# Designing a minibinder for a Lactiplantibacillus zinc-ribbon domain-containing protein

How does a small helical protein cover exposed aromatic and aliphatic side chains while satisfying the charges and backbone groups scattered among them? That was the problem posed by this site, which spanned loops, strands and a helix of a zinc-ribbon domain-containing protein from Lactiplantibacillus.

Here was the target: MLNERYRVCPNCQYENLQDANFCLNCGNKLSTADEKLRLPNSGDQHFLHPGVQLDESEQAIVDQLVITNGTVPNGYTRVTAVFATGDNQGERGYKGAWEDLNVNLWRLCVGNHYDGVANLKIVPTVQGDRIRLFGYADGLKKA

And here was the starting binder, 76 residues long: GFIRAVKREMKMAPYMPRKMGRMYRRLLRRRLRILRKLKRQGVSRAEIKKFFLQFLWKNGLNPADFPYDDDDDDDN

The predicted pose of the binder on its target:
């Protein structure tokens, strides 16, 4: 099983990336003294890397994420509201923007240790060939 | 720079439902305050850039939507 290292802000308890020098939530300075190891049973997940094939373990994690526009499923709790965006950058129409949104939802869940999102709402904007999707949802953790 | 890029993206809020727009602006405004604090504390531009990119990554935001000039000090 893969373990993840991350930094917990001593001021606000926000979970930051392993190499974060300042808390993304409050700006407090972080160091290796703030490092924690995420155990597999606590939903440890590998970060997705652009241009790199997922290994079997990483693919299984992504495949288990719940992404739904429906309500919070049984066995899950809402943790917080989350945002993600998709941008086709003028290519492949709506499909391009949707695919980009899904990647960013996966990164959001992996980076924040969420088991998925629910009540997903998507607002499109269109400027010529450029389509952006603004996603707003509830971040989930398994109960 | 990074502060200008965040301010520009905050202008997208009116294109959203009112509650969603307020939440998106709130998300961005909080980081704007932190970026300004880091700049005032003399934190290097490289470290502020790292913070900014980690913010985008962790919040599912696309760097293409926050264009900035690497040699720009537009916030001085």
């Amino acid at each position: 099983m893969l373990n993840e290292r991350y930094r917990v802000c001593p001021n606000c308890q926000y979970e930051n990336l392993q190499d974060a020098n300042f808390c993304l939530n409050c700006g407090n300075k972080l160091s290796t003294a703030d490092e924690k190891l995420r155990l597999p049973n606590s939903g440890d997940q590998h970060f997705l890397h652009p241009g790199v094939q997922l290994d079997e373990s990483e693919q299984a994690i992504v495949d288990q994420l719940v992404i739904t526009n429906g309500t919070v499923p049984n066995g899950y709790t809402r943790v917080t509201a989350v945002f993600a965006t998709g941008d086709n950058q003028g290519e492949r129409g709506y499909k391009g923007a949707w695919e980009d949104l899904n990647v960013n939802l996966w990164r959001l869940c992996v980076g924040n240790h969420y088991d998925g999102v629910a009540n997903l709402k998507i607002v499109p904007t269109v400027q010529g060939d450029r389509i952006r999707l603004f996603g707003y949802a509830d971040g989930l953790k398994k109960a | 720079g990074f502060i200008r890029a965040v301010k520009r993206e905050m202008k997208m809020a009116p294109y959203m439902p009112r509650k969603m727009g307020r939440m998106y602006r709130r998300l961005l405004r909080r980081r704007l305050r932190i970026l300004r604090k880091l700049k005032r504390q003399g934190v290097s531009r490289a470290e502020i850039k790292k913070f900014f990119l980690q913010f985008l990554w962790k919040n599912g935001l696309n760097p293409a939507d926050f264009p900035y000039d690497d040699d720009d000090d537009d916030d001085n």

No assay was run; all structures and binding outcomes were predicted computationally rather than measured. Each variant was made by mutating the template, meaning the best binder up to that point.

1. We began with N62S and D65A, in the loop after the binder's third helix. Asn62 had hydrogen-bonded to target Asp100, while Asp65 had formed salt bridges with target Arg130 and Arg132 but sat near target Asp87. With these mutations, binding was expected to increase, and the variant became the template. Binder Ser62 kept the hydrogen bond and added a backbone bond to target Thr85, while Ala65 gave up the salt bridges. The new bond, or relief of repulsion between the acids, may have outweighed that loss.

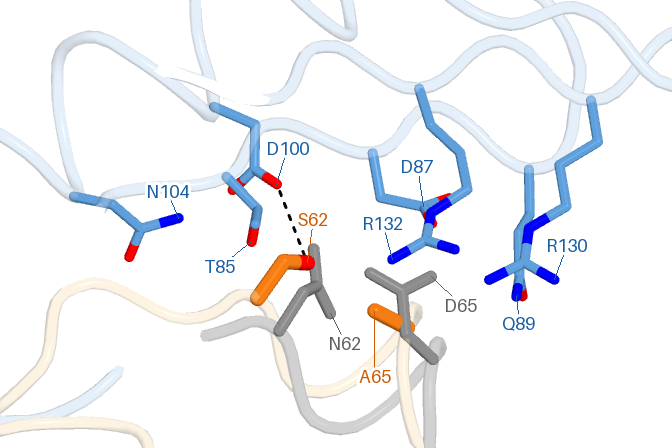
N62S and D65A near target Thr85, Asp87, Asp100, Arg130 and Arg132, with old side chains gray, new ones orange and target residues blue. These views use one predicted model apiece and draw its polar contacts as dashes; a bond that most other predictions lack is treated as absent in the text.

2. Next came K50Y and G60F. Binder Lys50 had made a salt bridge with target Asp19, and binder Gly60 had bonded backbone to backbone with target Thr85. The pair was predicted to reduce affinity, so the template stayed. Phe60 kept the backbone bond and reached target Leu48, Ala84, Arg107 and Leu108, while Tyr50 offered the aspartate a hydrogen bond without a charge. Perhaps the extra packing could not repay the lost salt bridge.

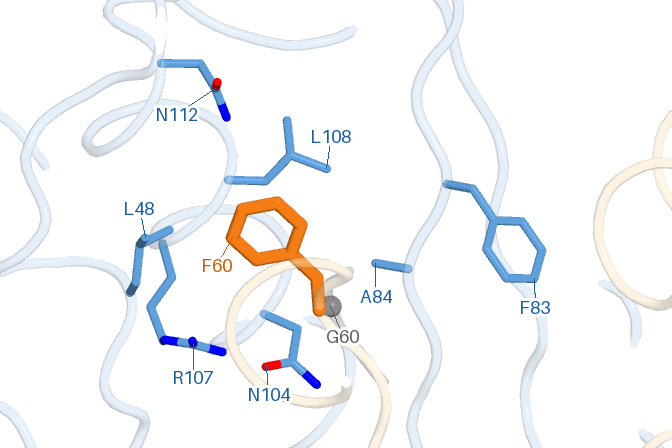
G60F beside target Leu48, Ala84, Arg107 and Leu108.

3. K50Y then appeared with N59W. Binder Lys50 had paired with target Asp19, whereas binder Asn59 had only grazed target Tyr14, Phe83, Ala84 and Leu108. The variant was expected to bind less tightly than the template and was dropped. Trp59 rested against target Phe83, but the salt bridge was missing again, making K50Y the common suspect.

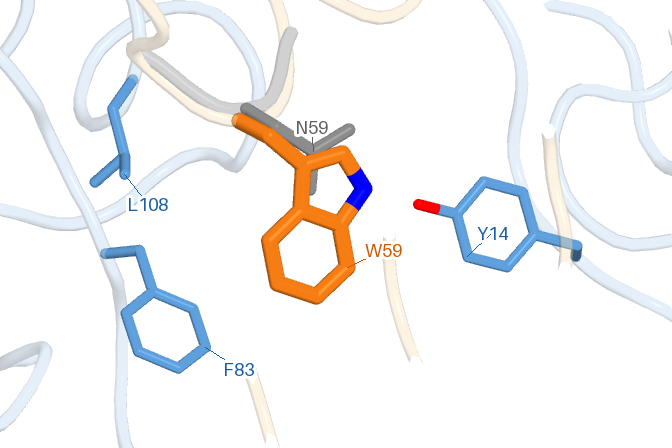
N59W beside target Tyr14, Phe83 and Leu108.

4. M23A and W57Y made two side chains smaller. Met23, in the binder's second helix, had touched target Ala81 and Phe83. Trp57, in the third, had contacted target Leu17, Leu48 and Arg107, bonding to the Leu48 backbone. With both installed, the model predicted a superior binder, which became the template. Ala23 still met target Phe83, Tyr57 lay against target Leu17, Arg107 and Gly111, and binder Tyr24 reached target Thr85. Trimming bulk while keeping an aromatic ring at position 57 may have let the helices settle, though neither mutation could be credited alone.

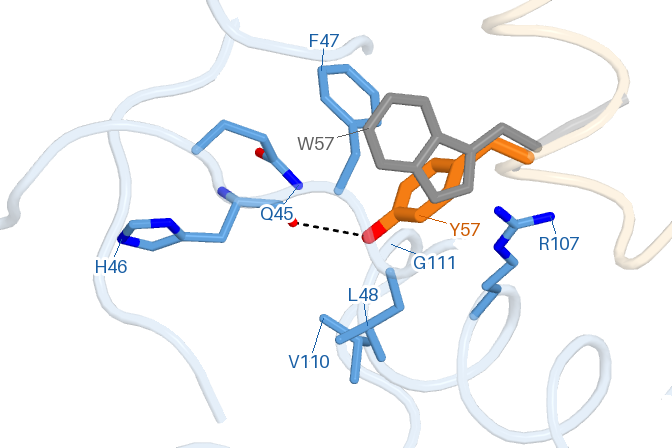
W57Y among target Phe47, Leu48, Arg107 and Gly111.

5. Y15H and V43L followed. Binder Tyr15 had skirted target Val123 and Thr125, and binder Val43 had leaned on target Phe22. Applied to the template, the pair disfavored predicted binding and was set aside. Both new residues kept the same neighbors, so their own contacts did not explain the result.

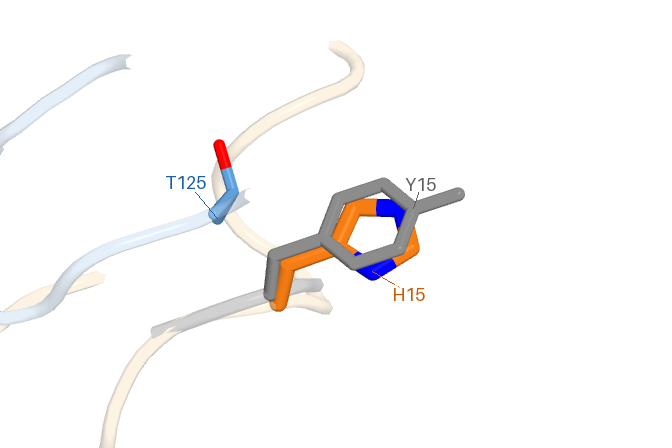
Y15H near target Thr125.

6. F55M and L61I changed binder residues with only glancing contacts, Phe55 with target Leu24 and Leu61 with target Thr85 and Asn104. Binding was expected to decrease sharply, and the template stood. The replacements hardly engaged the target either. The cost may have arisen within the binder, through altered helix packing or a beta-branched residue straining the loop.

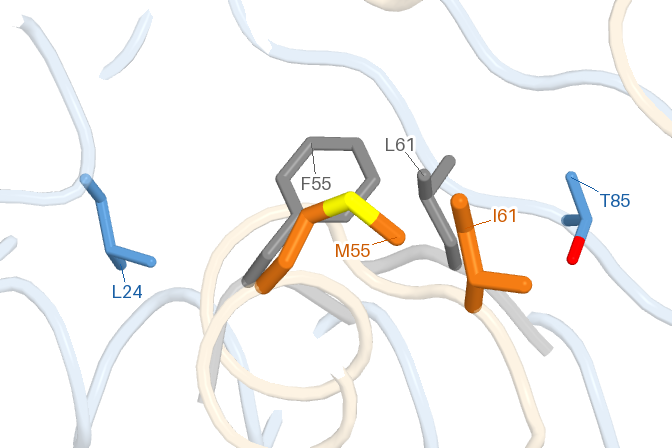
F55M and L61I near target Leu24 and Thr85.

7. In the same binder loop came P63Y and A64S. Pro63 had brushed target Asn104 and Arg107, and Ala64 had touched target Asp87 and Gln89. The change was computed to be about neutral for affinity and was not kept. Tyr63 met target Arg107, Ser64 bonded to target Asp87, and binder Ser62 gained hydrogen bonds too. Such bonds replace bonds to water, which may be why they brought no clear gain.

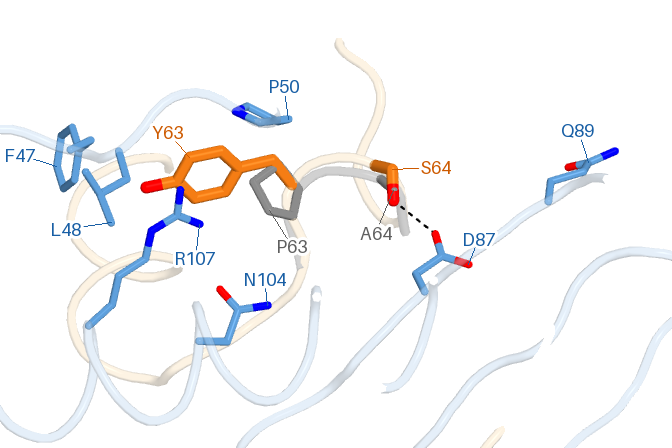
P63Y and A64S near target Asp87, Gln89, Asn104 and Arg107.

8. P17I was paired with G60L. Binder Pro17 had rested on target Val123, and binder Gly60 had bonded to the backbone of target Thr85. This variant was predicted to bind far less tightly and was discarded. It could not be placed reliably on the target, leaving no contacts to interpret. Proline and glycine both shape loops, so either loss might have disturbed the backbone.

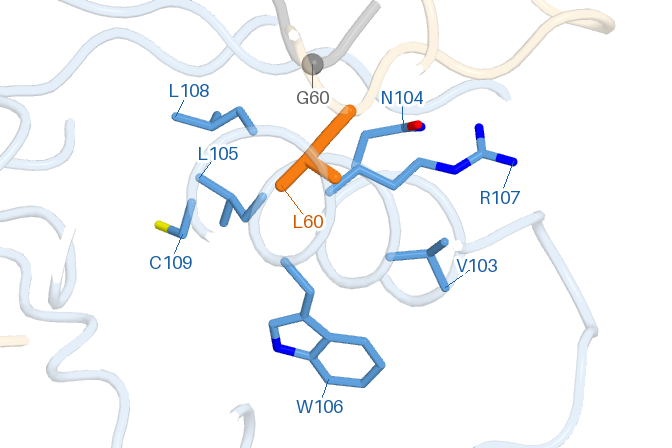
G60L, laid onto the template's pose, near target Asn104, Arg107 and Leu108.

9. Then came I34M and L61V. Binder Ile34 had covered target Asn25, Cys26 and Gly27, while binder Leu61 had lain at the fringe of target Thr85 and Asn104. With these installed, the model predicted a greatly inferior binder, and the template remained. The binding arrangement was again uncertain. A beta-branched residue at position 61 had now accompanied a large setback twice, although I34M could also have been responsible here.

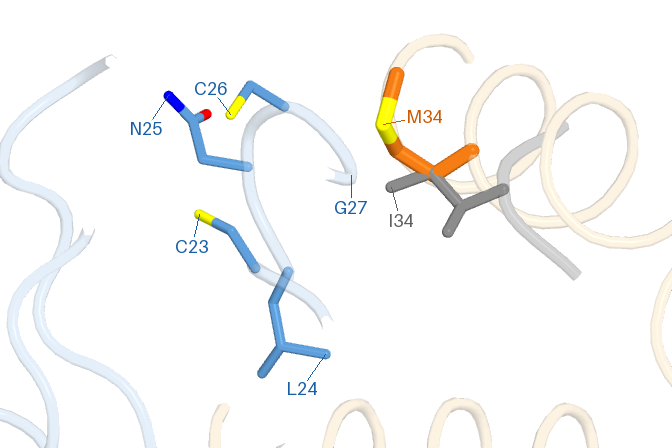
I34M beside target Asn25, Cys26 and Gly27.

10. A23E and R31Q both fell in the binder's second helix. Ala23 had touched target Phe83, and Arg31 had bonded to the backbone of target Leu24. The pair strongly disfavored computed binding and was left behind. Gln31 found no lasting partner, and Glu23 put a carboxylate against the target's aromatic ring. The lost bond and the price of stripping water from a charge were both plausible causes.

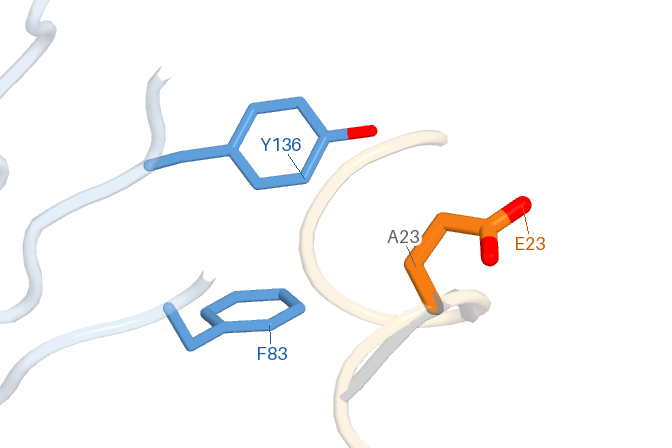
A23E beside target Phe83 and Tyr136.

11. K50Q and S62D were next. Binder Lys50 had paired with target Asp19, and binder Ser62 had contacted target Thr85, Gly86 and Asp100. Binding was expected to decrease, so the template was retained. Gln50 bonded to target Asn21 and the Asp19 backbone but lacked the salt bridge, while Asp62 brought a negative charge close to target Asp100. Both mutations probably worsened the charge match.

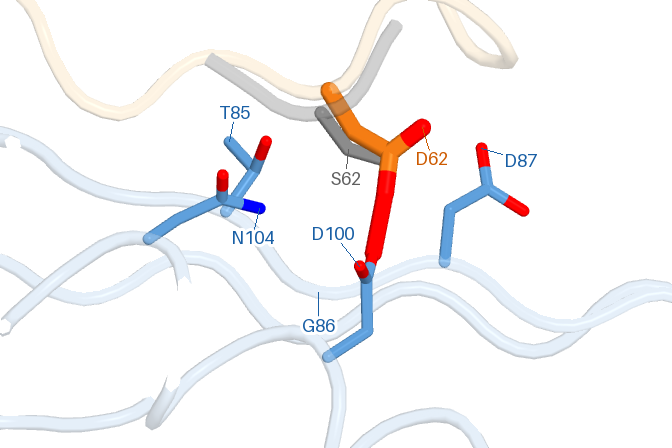
S62D near target Thr85, Asp87 and Asp100.

12. K58E and N59L altered the end of the binder's third helix. Lys58 had lain against target Tyr14, Leu17 and Leu24, bonding to target Asn112 and the Glu15 backbone; Asn59 had made little contact. The change was predicted to reduce affinity greatly and was not adopted. Glu58 bonded to target Tyr14 but lost the lysine's hydrogen bonds, and Leu59 stayed peripheral. That suggested, without proving, that losing the lysine mattered more.

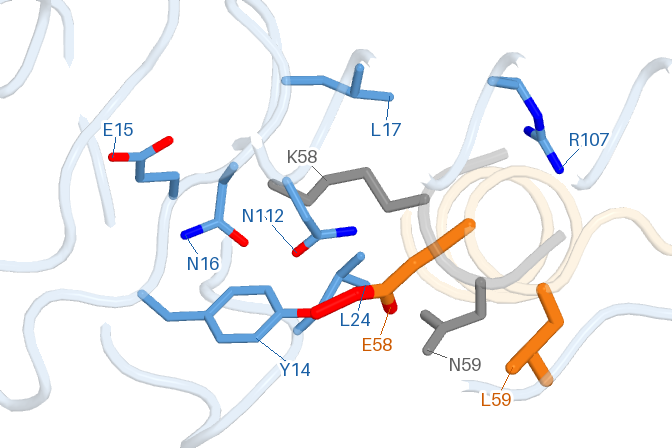
K58E and N59L near target Tyr14, Glu15, Leu24 and Asn112.

13. L38Y and F51Y concerned binder residues gathered around target Phe22. Leu38 and Phe51 had both touched it, the latter also reaching target Leu24. The variant was expected to bind less tightly and was dropped. Both tyrosines kept the aromatic contact and bonded to the target backbone, but position 51 lost target Leu24, and binder Ile34 lost target Gly27. Accommodating the hydroxyls may have displaced useful packing.

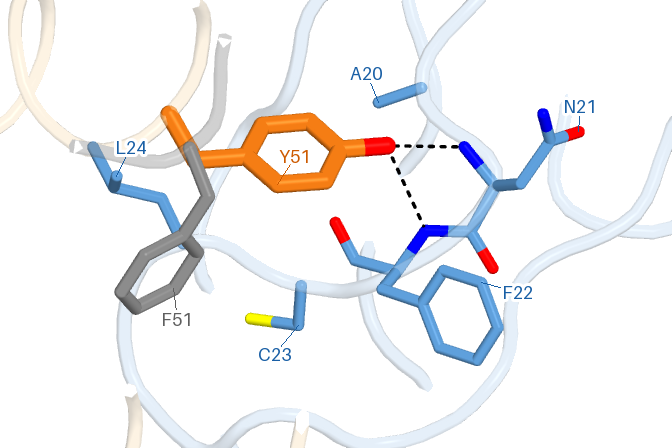
F51Y beside target Ala20, Asn21, Phe22 and Leu24.

14. E9N came with R26K. Binder Glu9 had formed a salt bridge with target Arg132, while binder Arg26 had no consistent target partner. With both installed, the model predicted a superior binder, and it became the template. Asn9 merely grazed target Phe134, and Lys26 stayed unengaged. Nearby, however, binder Tyr15 gained target Val123 and binder Met16 gained target Phe83 and Tyr136, as binder Pro17 and Met20 surrendered contacts. The benefit may have come from this repacking.

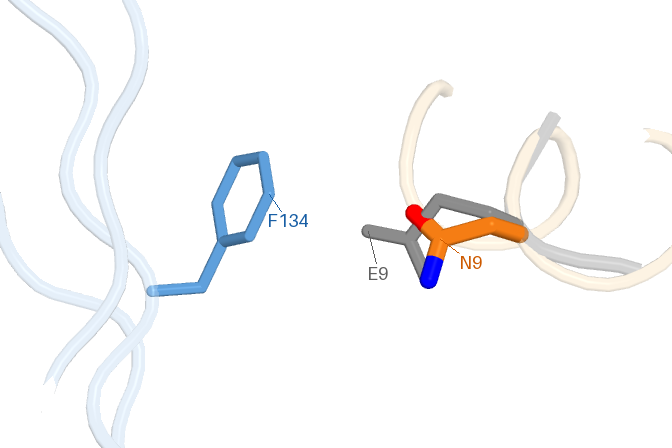
E9N near target Phe134, with the old binder laid onto the new pose.

15. M12W and I34D followed. Binder Met12 had contacted target Val123 and Phe134, and binder Ile34 had covered target Cys26 and Gly27. Applied to the template, the pair strongly disfavored predicted binding and was rejected. Trp12 kept its partners and added target Thr125, but Asp34 disengaged, and binder Arg31, Leu38 and Lys50 each lost an interaction. A charge in place of isoleucine probably loosened that side of the interface.

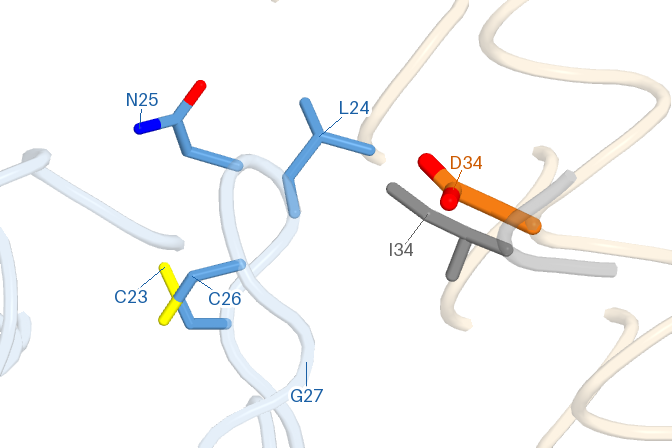
I34D beside target Asn25, Cys26 and Gly27.

16. Y57I was combined with G60M. Binder Tyr57 had touched target Leu17, Pro50 and Arg107, bonding to that arginine and the target's Leu48 backbone; binder Gly60 had bonded to target Thr85. Binding was expected to decrease sharply, and the template held. Ile57 made no lasting contact, while Met60 kept the backbone bond and reached target Asn104, Arg107 and Leu108. Added packing at position 60 apparently could not replace the tyrosine, and may itself have been costly.

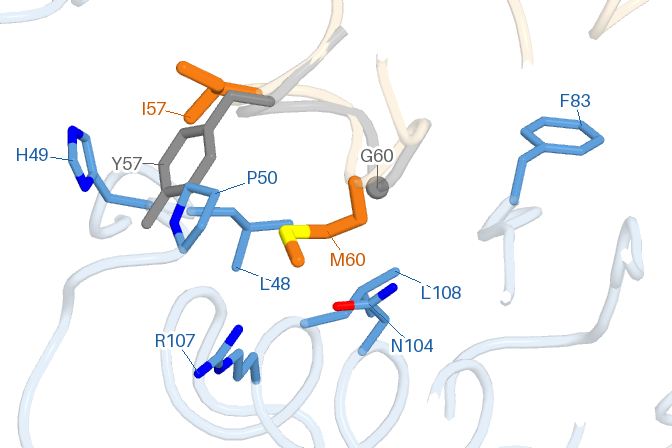
Y57I and G60M among target Leu48, Pro50, Asn104, Arg107 and Leu108.

The best design was therefore variant 14, which carried E9N, M23A, R26K, W57Y, N62S and D65A and was predicted to bind far better than the starting binder.

Its sequence was: GFIRAVKRNMKMAPYMPRKMGRAYRKLLRRRLRILRKLKRQGVSRAEIKKFFLQFLYKNGLSPAAFPYDDDDDDDN

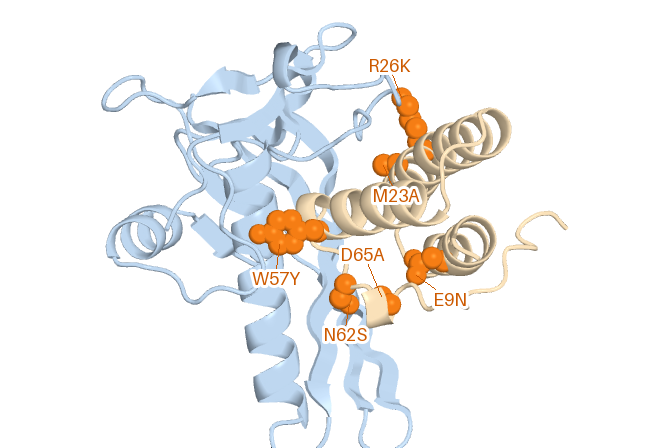
The final complex, with the target pale blue, the binder pale orange and side chains that differ from the start as orange spheres.

So what did this target want? Because mutations came in pairs, each preference remained an inference. The predictions favored nonpolar cover in two places: binder Met12, Tyr15, Met16, Met20, Tyr24 and a small Ala23 over target Phe83, Val123, Phe134 and Tyr136, and binder Ile34, Leu38, Val43 and Phe51 against the target loop from Phe22 to Gly27. They also favored specific polar anchors on the binder: Arg31 for the target's Leu24 backbone, Lys50 for target Asp19, Tyr57 for target Leu48 and Arg107, and Lys58 for target Glu15 and Asn112. Beside target Thr85, they favored a binder loop with Gly60, Leu61 and small, uncharged residues at 62 and 65.

They disfavored variants with acids at binder positions 23, 34, 58 or 62, bulk at 60, or beta-branching at 61. Above all, they favored keeping the existing nonpolar fit and those anchors over trading them for extra contacts.